The target is the nitrogenase-stabilizing/protective protein NifW from Gammaproteobacteria.

Target sequence: MEQALDYFEIGYESKFINEHRSQIVKRFNGNLILAKPDDWFAARRTLKNAYCKVQRSQFTKETRQACRGCTTCQRC

Starting nanobody, numbered sequentially along the chain: QVQLQESGGGLVQAGGSLRLSCAASGSSLSNYPITWYRQAPGKQREWVATMLSEDMAIYASSVEGRFTLSRDNAKNTVYLQMNSLKPEDTAVYYCNLKENGVFYWGQGTQVTVSS

Computed backbone of the complex, before any changes:
Amino acid sequence: MEQALDYFEIGYESKFINEHRSQIVKRFNGNLILAKPDDWFAARRTLKNAYCKVQRSQFTKETRQACRGCTTCQRC
Amino acid sequence: QVQLQESGGGLVQAGGSLRLSCAASGSSLSNYPITWYRQAPGKQREWVATMLSEDMAIYASSVEGRFTLSRDNAKNTVYLQMNSLKPEDTAVYYCNLKENGVFYWGQGTQVTVSS
Repeated sequence: MEQALDYFEIGYESKFINEHRSQIVKRFNGNLILAKPDDWFAARRTLKNAYCKVQRSQFTKETRQACRGCTTCQRC
Repeated sequence: QVQLQESGGGLVQAGGSLRLSCAASGSSLSNYPITWYRQAPGKQREWVATMLSEDMAIYASSVEGRFTLSRDNAKNTVYLQMNSLKPEDTAVYYCNLKENGVFYWGQGTQVTVSS
């Protein structure tokens, strides 16, 4: 997983990958079926979206509400 | 020093099949994503497929269902099986490996699909 994120130039935290690897992989595979990427940028977006979705699911309820309108994988 | 060597290209009739090989020396392919690109004359290089891990491969929509990636770790080689080939698949095919921020490319193998 880390090698794939490095390949697509997506920033990540190693602790987060170690804790959530299977969740990210499962979501990425599901997103590929729906997105059907046809270039590197589309494939990158598919992986980034999977990583961000799992990352957001780990936010507390208060943190999620405070980050309304966030368009990145970073906490607001 | 990582070196990549593509092989298996050639001339084939439309509807035919070819299997390309990407053999590596100086690094283990099992540790890094391997990508196939292709470039037709007068066009930009186009992404074809990436083997992200041993059990995870992704394909451009133009080749999905026709092309299949596989790996032989004992031979340190990745394969691209190309079925139902079309004239539009005519290109030089390159394999690519990214190791520690550095991209390594093979010299390419020519695939020509006649109608």

Nothing here was measured at the bench: the structures and the effects on binding are all computed predictions.

We begin with Glu54Asp, in the binder's CDR2. The starting design, our incumbent, has no reliable placement on NifW, so we cannot say what Glu54 touches. Predicted binding holds steady. Asp54 keeps the negative charge on a shorter arm and finds no lasting partner on the target.

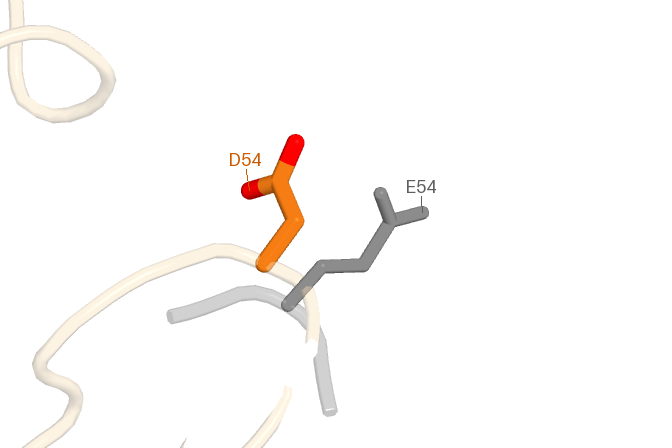
Glu54Asp, with no target residue near enough to draw; the close-ups show old side chains in gray, new ones in orange and target residues in blue. Only one of the repeated predictions is pictured each time, with dashes for its possible hydrogen bonds; some don't hold up in repeat predictions, and the text doesn't count them.

Tyr32Ile swaps a CDR1 aromatic with no assignable contacts for a branched aliphatic. The mutant is predicted to bind about as tightly as the incumbent. Its placement is just as uncertain, so we learn little about the ring's role.

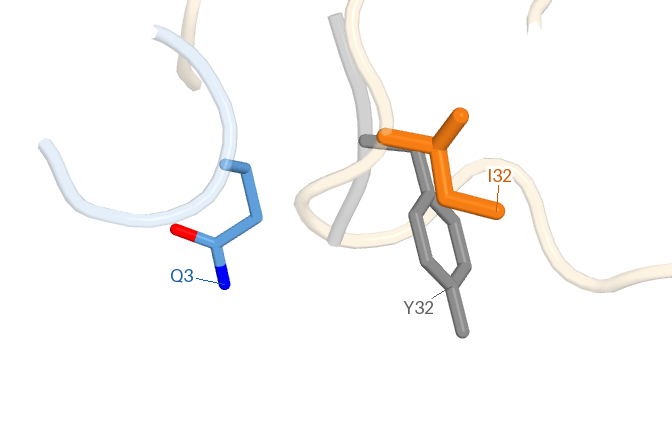
Tyr32Ile, shown with the target's Gln3.

Tyr59Val removes another ring of unknown contacts, this time in CDR2. In the model, the binder sticks to the target much as before, and it still has no settled orientation.

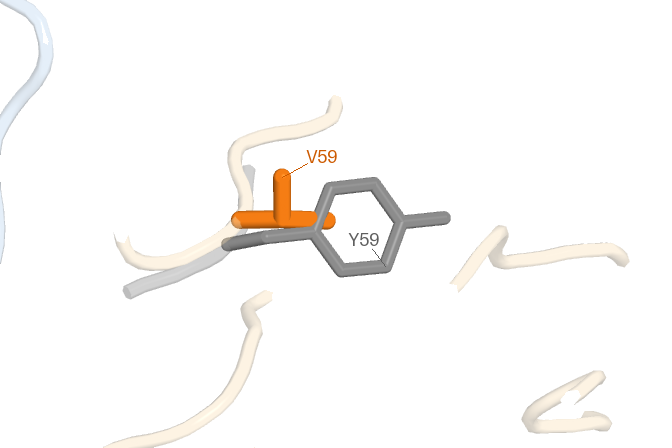
Tyr59Val, with no target residue within drawing range.

Asn31Tyr + Pro33Arg puts an aromatic and a long cation into CDR1, at positions with no known partners. Predicted binding deteriorates versus the incumbent. The added bulk or charge may be unwelcome, but there is no dependable complex to inspect, and the two effects cannot be separated.

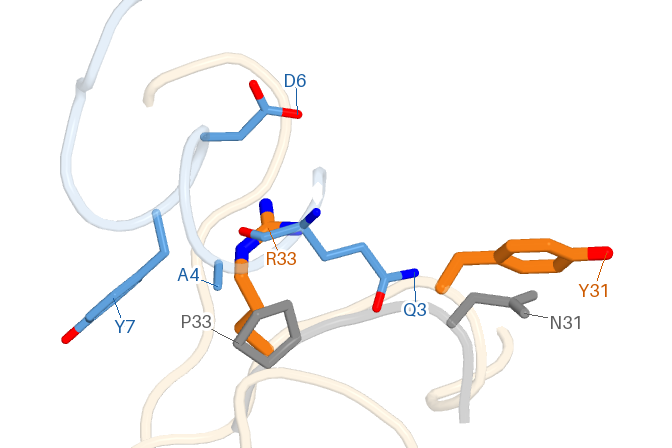
Asn31Tyr + Pro33Arg, with target residues Gln3, Ala4, Asp6 and Tyr7.

Thr35Asp + Lys98Val adds an acid in CDR1 and removes a base from CDR3; neither old residue can be assigned a contact. The computed complex is weaker than the incumbent's, and its geometry is unresolved. Both replacements make the binder more negative, which might matter near acidic target residues.

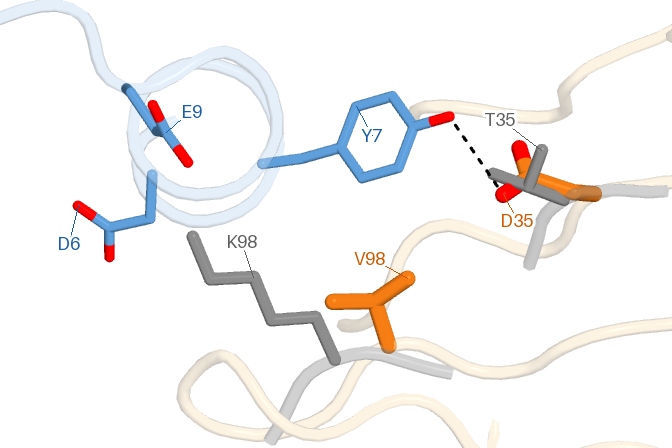
Thr35Asp + Lys98Val, with the target's Asp6, Tyr7 and Glu9.

Ser28Ile + Leu29Ile places two beta-branched side chains early in CDR1, again where contacts are undefined. Put simply, the binder is expected to stick just about as before. The extra hydrophobic surface does not anchor it anywhere in particular.

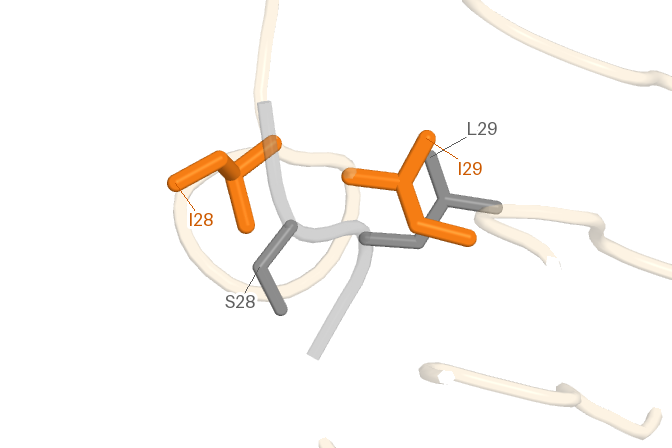
Ser28Ile + Leu29Ile, with no target residue close enough to show.

Thr35Val exchanges a hydroxyl of unknown role for a methyl, keeping nearly the same shape. Computed binding stays level with the incumbent, and the docking remains ambiguous. At this stage the hydroxyl seems dispensable.

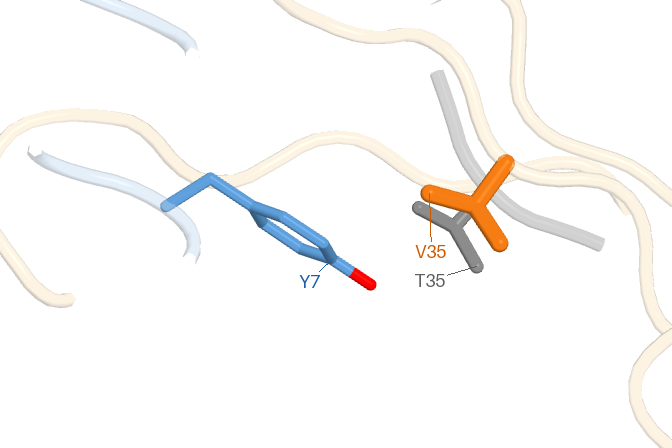
Thr35Val, shown with the target's Tyr7.

Pro33Leu replaces the CDR1 proline, still without assigned partners, with a longer, flexible hydrophobe. The modelled complex is about as tight as the incumbent's. No trustworthy arrangement emerges, so opening the proline ring is apparently not enough to define an interface.

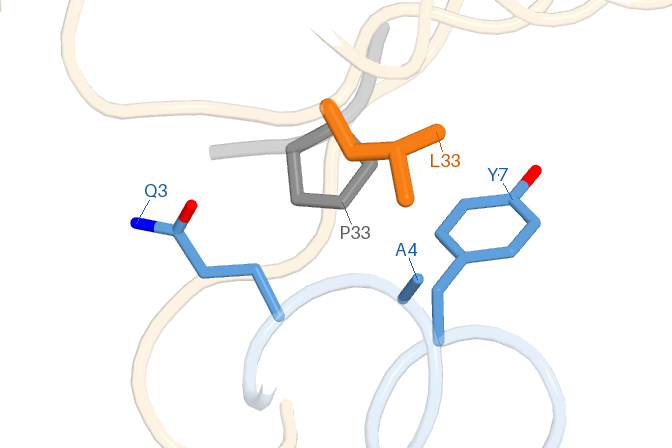
Pro33Leu, with target residues Gln3, Ala4 and Tyr7.

Ala57Leu + Phe103Tyr enlarges a CDR2 side chain and adds a hydroxyl to a CDR3 ring, neither of which has defined contacts. The pair is predicted to make the binder stick more tightly, and this mutant becomes the incumbent.

Now we have an interpretable complex. The binder's Leu57 grazes the target's Leu32, and its Tyr103 brushes the target's Tyr7. These light touches may help settle the orientation, but they hardly explain the gain, and we cannot tell which replacement is responsible.

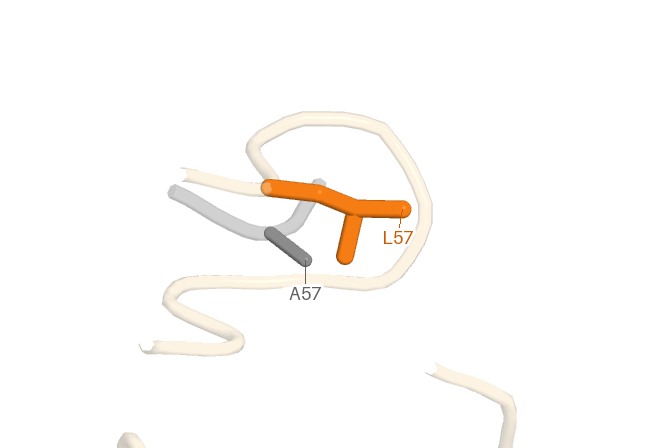
The Ala57Leu site of Ala57Leu + Phe103Tyr, with no target residue near enough to draw.

Glu54Asp returns on this new background, where Glu54 has no persistent contact with NifW. Predicted binding holds steady. Asp54 is equally unengaged, which probably explains why the length of this acid matters so little.

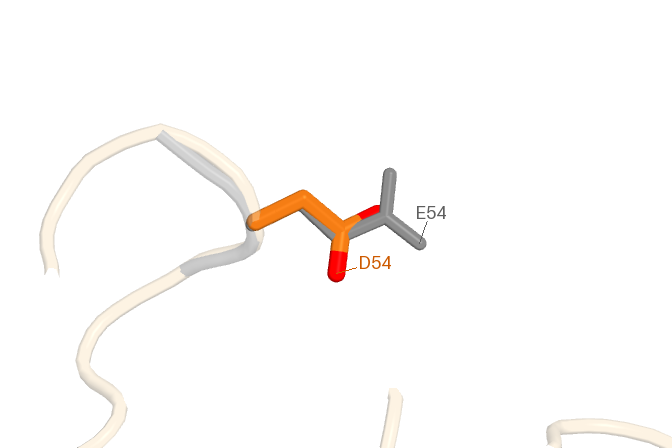
Glu54Asp on the new background, with no target residue in range.

Leu57Asp puts a carboxylate where the binder's leucine lightly touches the target's Leu32. The mutant is predicted to bind less tightly than the incumbent, and the defined orientation is lost. A charge is presumably a poor neighbor for this nonpolar patch, although that does not show that Leu57 alone produced the earlier gain.

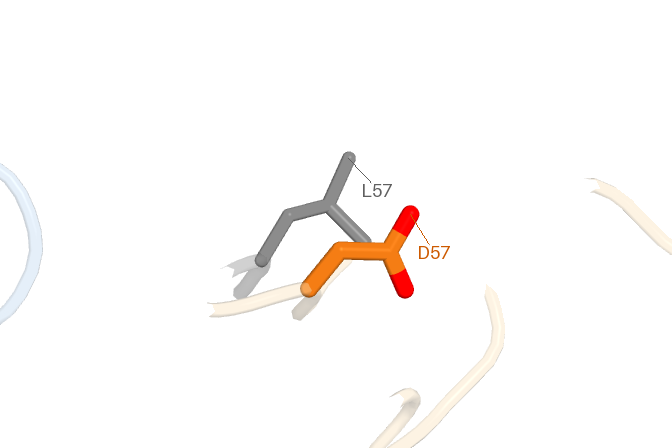
Leu57Asp, with no target residue close enough to show.

Thr50Lys lengthens and charges a CDR2 residue that makes no consistent contact with the target. In the prediction, the binder sticks far less tightly and no longer docks in a definite way. Lost contacts of the threonine cannot explain this. More likely, a long lysine crowds the interface or buries a charge, so even a seemingly idle position can have strict limits.

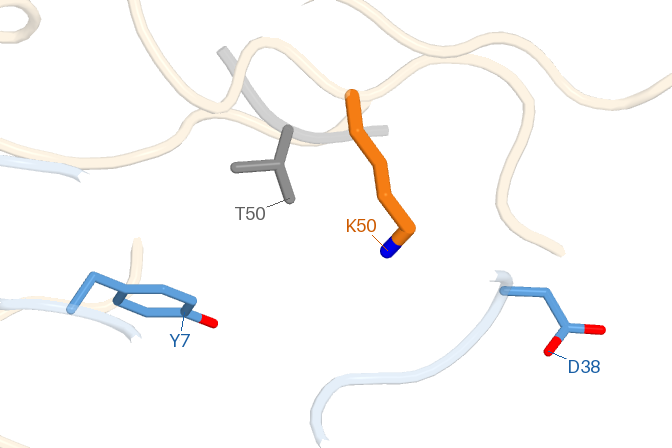
Thr50Lys, with the target's Tyr7 and Asp38.

Pro33Trp + Lys98Tyr changes two engaged residues. The binder's Pro33 rests against the target's Gln3 and Tyr7, while its Lys98 lies along Tyr7 and forms a salt bridge with the target's Glu9. Predicted binding deteriorates, and the placement becomes unreliable. Tyrosine cannot make that salt bridge, and tryptophan may be too large for the proline's space; either or both could be at fault.

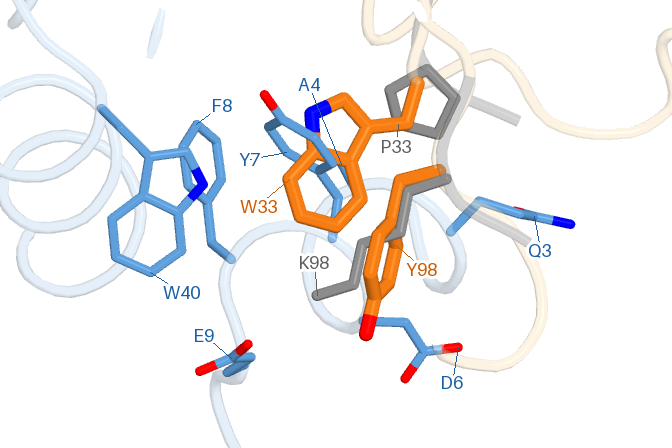
Pro33Trp + Lys98Tyr laid onto the incumbent's pose, with target residues including Gln3, Tyr7, Phe8 and Glu9.

Pro33Val changes only the proline that lies against the target's Gln3 and Tyr7. The computed complex is far tighter than the incumbent's, and the replacement is carried forward.

Val33 has the same two partners, so the contacts alone do not explain so large a gain. Valine is compact like proline, but it restores a backbone NH and favors an extended chain, which may seat CDR1 better against the target helix. Leucine made little difference here, though it is larger and was tried before the binder had a settled orientation.

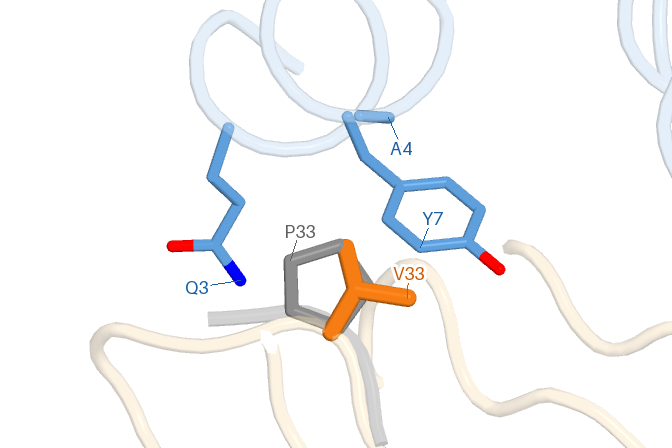
Pro33Val, with target residues Gln3, Ala4 and Tyr7.

Tyr32Trp enlarges the neighboring binder ring, which only skims the target's Gln3. The binder is now predicted to stick less tightly. Trp32 keeps no regular contact, although the backbone of the binder's Asn31 gains a hydrogen bond to Gln3. The indole may nudge the loop into a less favorable shape, but the contact changes are too small to give a clear explanation.

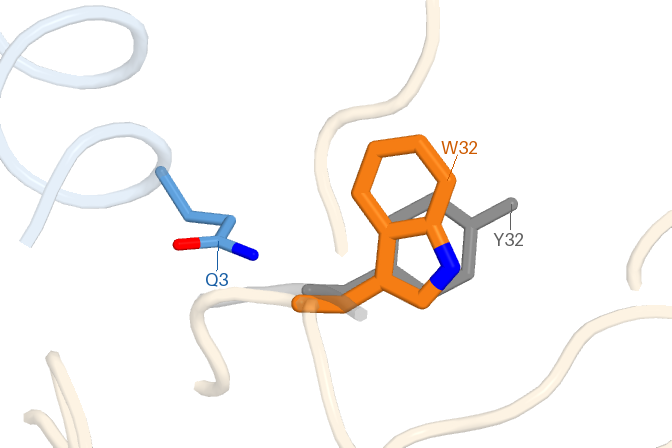
Tyr32Trp, shown with the target's Gln3.

Ser53Asp introduces an acid in CDR2, where the serine has no stable partner on NifW. Predicted binding improves, and this mutant takes over as the incumbent.

Asp53 hydrogen-bonds to the backbone of the target's Met1 and to its Gln3, and forms a salt bridge with its Arg21. The binder's Asp55 also gains a salt bridge to Arg21, while its Ser61 loses a hydrogen bond to the target's Asp38. The likely advantage is that a short carboxylate reaches a cluster of donors and positive charge that serine left unused, outweighing the lost bond.

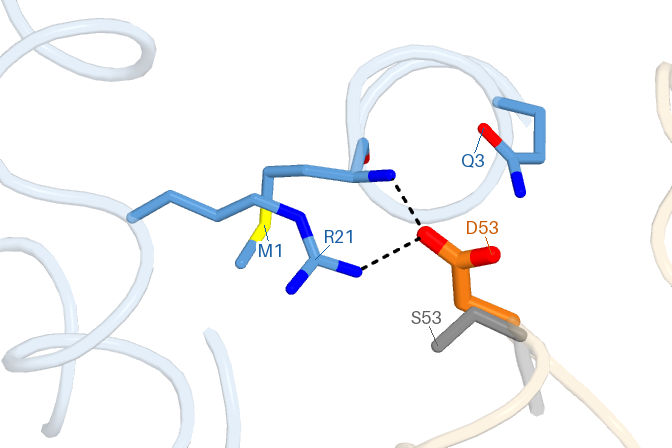
Ser53Asp, with the target's Met1, Gln3 and Arg21.

Asp55Leu makes one of those binder acids nonpolar. Asp55 pairs with the target's Arg21, leans on its Val25 and uses its own backbone to hydrogen-bond to the target's Asn29. The modelled complex is weaker than the incumbent's.

Leu55 retains only the backbone bond. The losses spread: the binder's Asp53 lets go of Gln3 and Arg21, and its Val33 comes away from Gln3. Asp55 therefore seems to support a wider network, which a hydrophobe of similar shape cannot maintain.

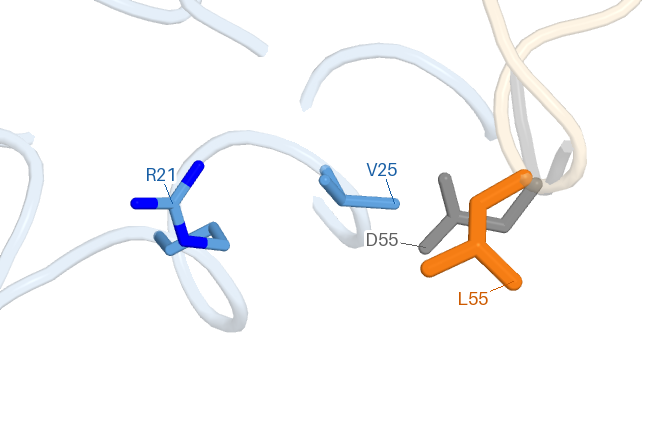
Asp55Leu, with the target's Arg21 and Val25.

Asp55Tyr puts an aromatic in place of the same acid, with its contacts to Arg21, Val25 and Asn29. Put simply, the binder is expected to stick less tightly.

Again only the backbone bond to Asn29 survives at this position, and Asp53 loses Gln3 and Arg21. The binder's Met56 also leaves the target's Leu47, and a new backbone hydrogen bond from the binder's Ser30 to Gln3 does not appear to compensate. Two different uncharged residues disrupt the same polar contacts, which suggests that the carboxylate is what matters.

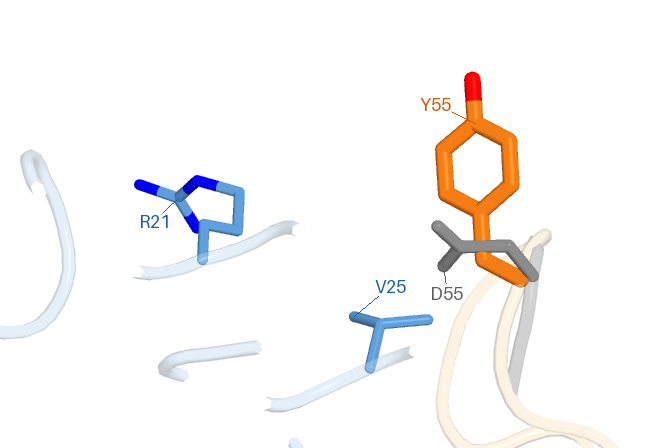
Asp55Tyr, with the target's Arg21 and Val25.

The best design overall carries Pro33Val + Ser53Asp + Ala57Leu + Phe103Tyr. It is predicted to bind far better than the starting nanobody, through a confidently modelled interface.

Final sequence: QVQLQESGGGLVQAGGSLRLSCAASGSSLSNYVITWYRQAPGKQREWVATMLDEDMLIYASSVEGRFTLSRDNAKNTVYLQMNSLKPEDTAVYYCNLKENGVYYWGQGTQVTVSS

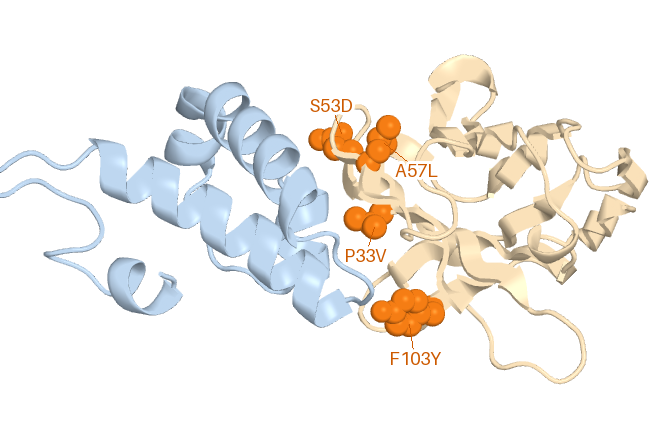
The whole final complex, with the target in pale blue, the binder in pale orange and the side chains that differ from the start as orange spheres.

For this mostly helical site on NifW, the predictions favor a hydrophobic center flanked by well-placed charges. CDR2 supplies most of the center. The binder's Leu52 nestles against the target's Ala4, Tyr7, Phe8 and Phe28, with a backbone hydrogen bond to Gln3. Its Met56 meets the target's Met1, Val25, Phe28 and Leu47, and its Ile58 covers Phe28 and Leu32. Off to the side, the framework's Trp47 lies against the target's Asp38. None of these four was varied, so their importance is inferred from the structure alone.

Around that center, the predictions favor a compact valine at binder position 33, facing the target's Gln3 and Tyr7, and aspartates at 53 and 55, sharing the target's Arg21. Lys98 offers a matching charge to the target's Glu9; both mutants lacking it fare worse, though each carries a second replacement. Leu57 and Tyr103 are best kept together, while position 54 accepts either acid.

The models argue against lysine at binder position 50, aspartate at 57, tryptophan at 32 and uncharged replacements at 55. Very large residues at 33 also look risky, although they were tried only alongside other changes.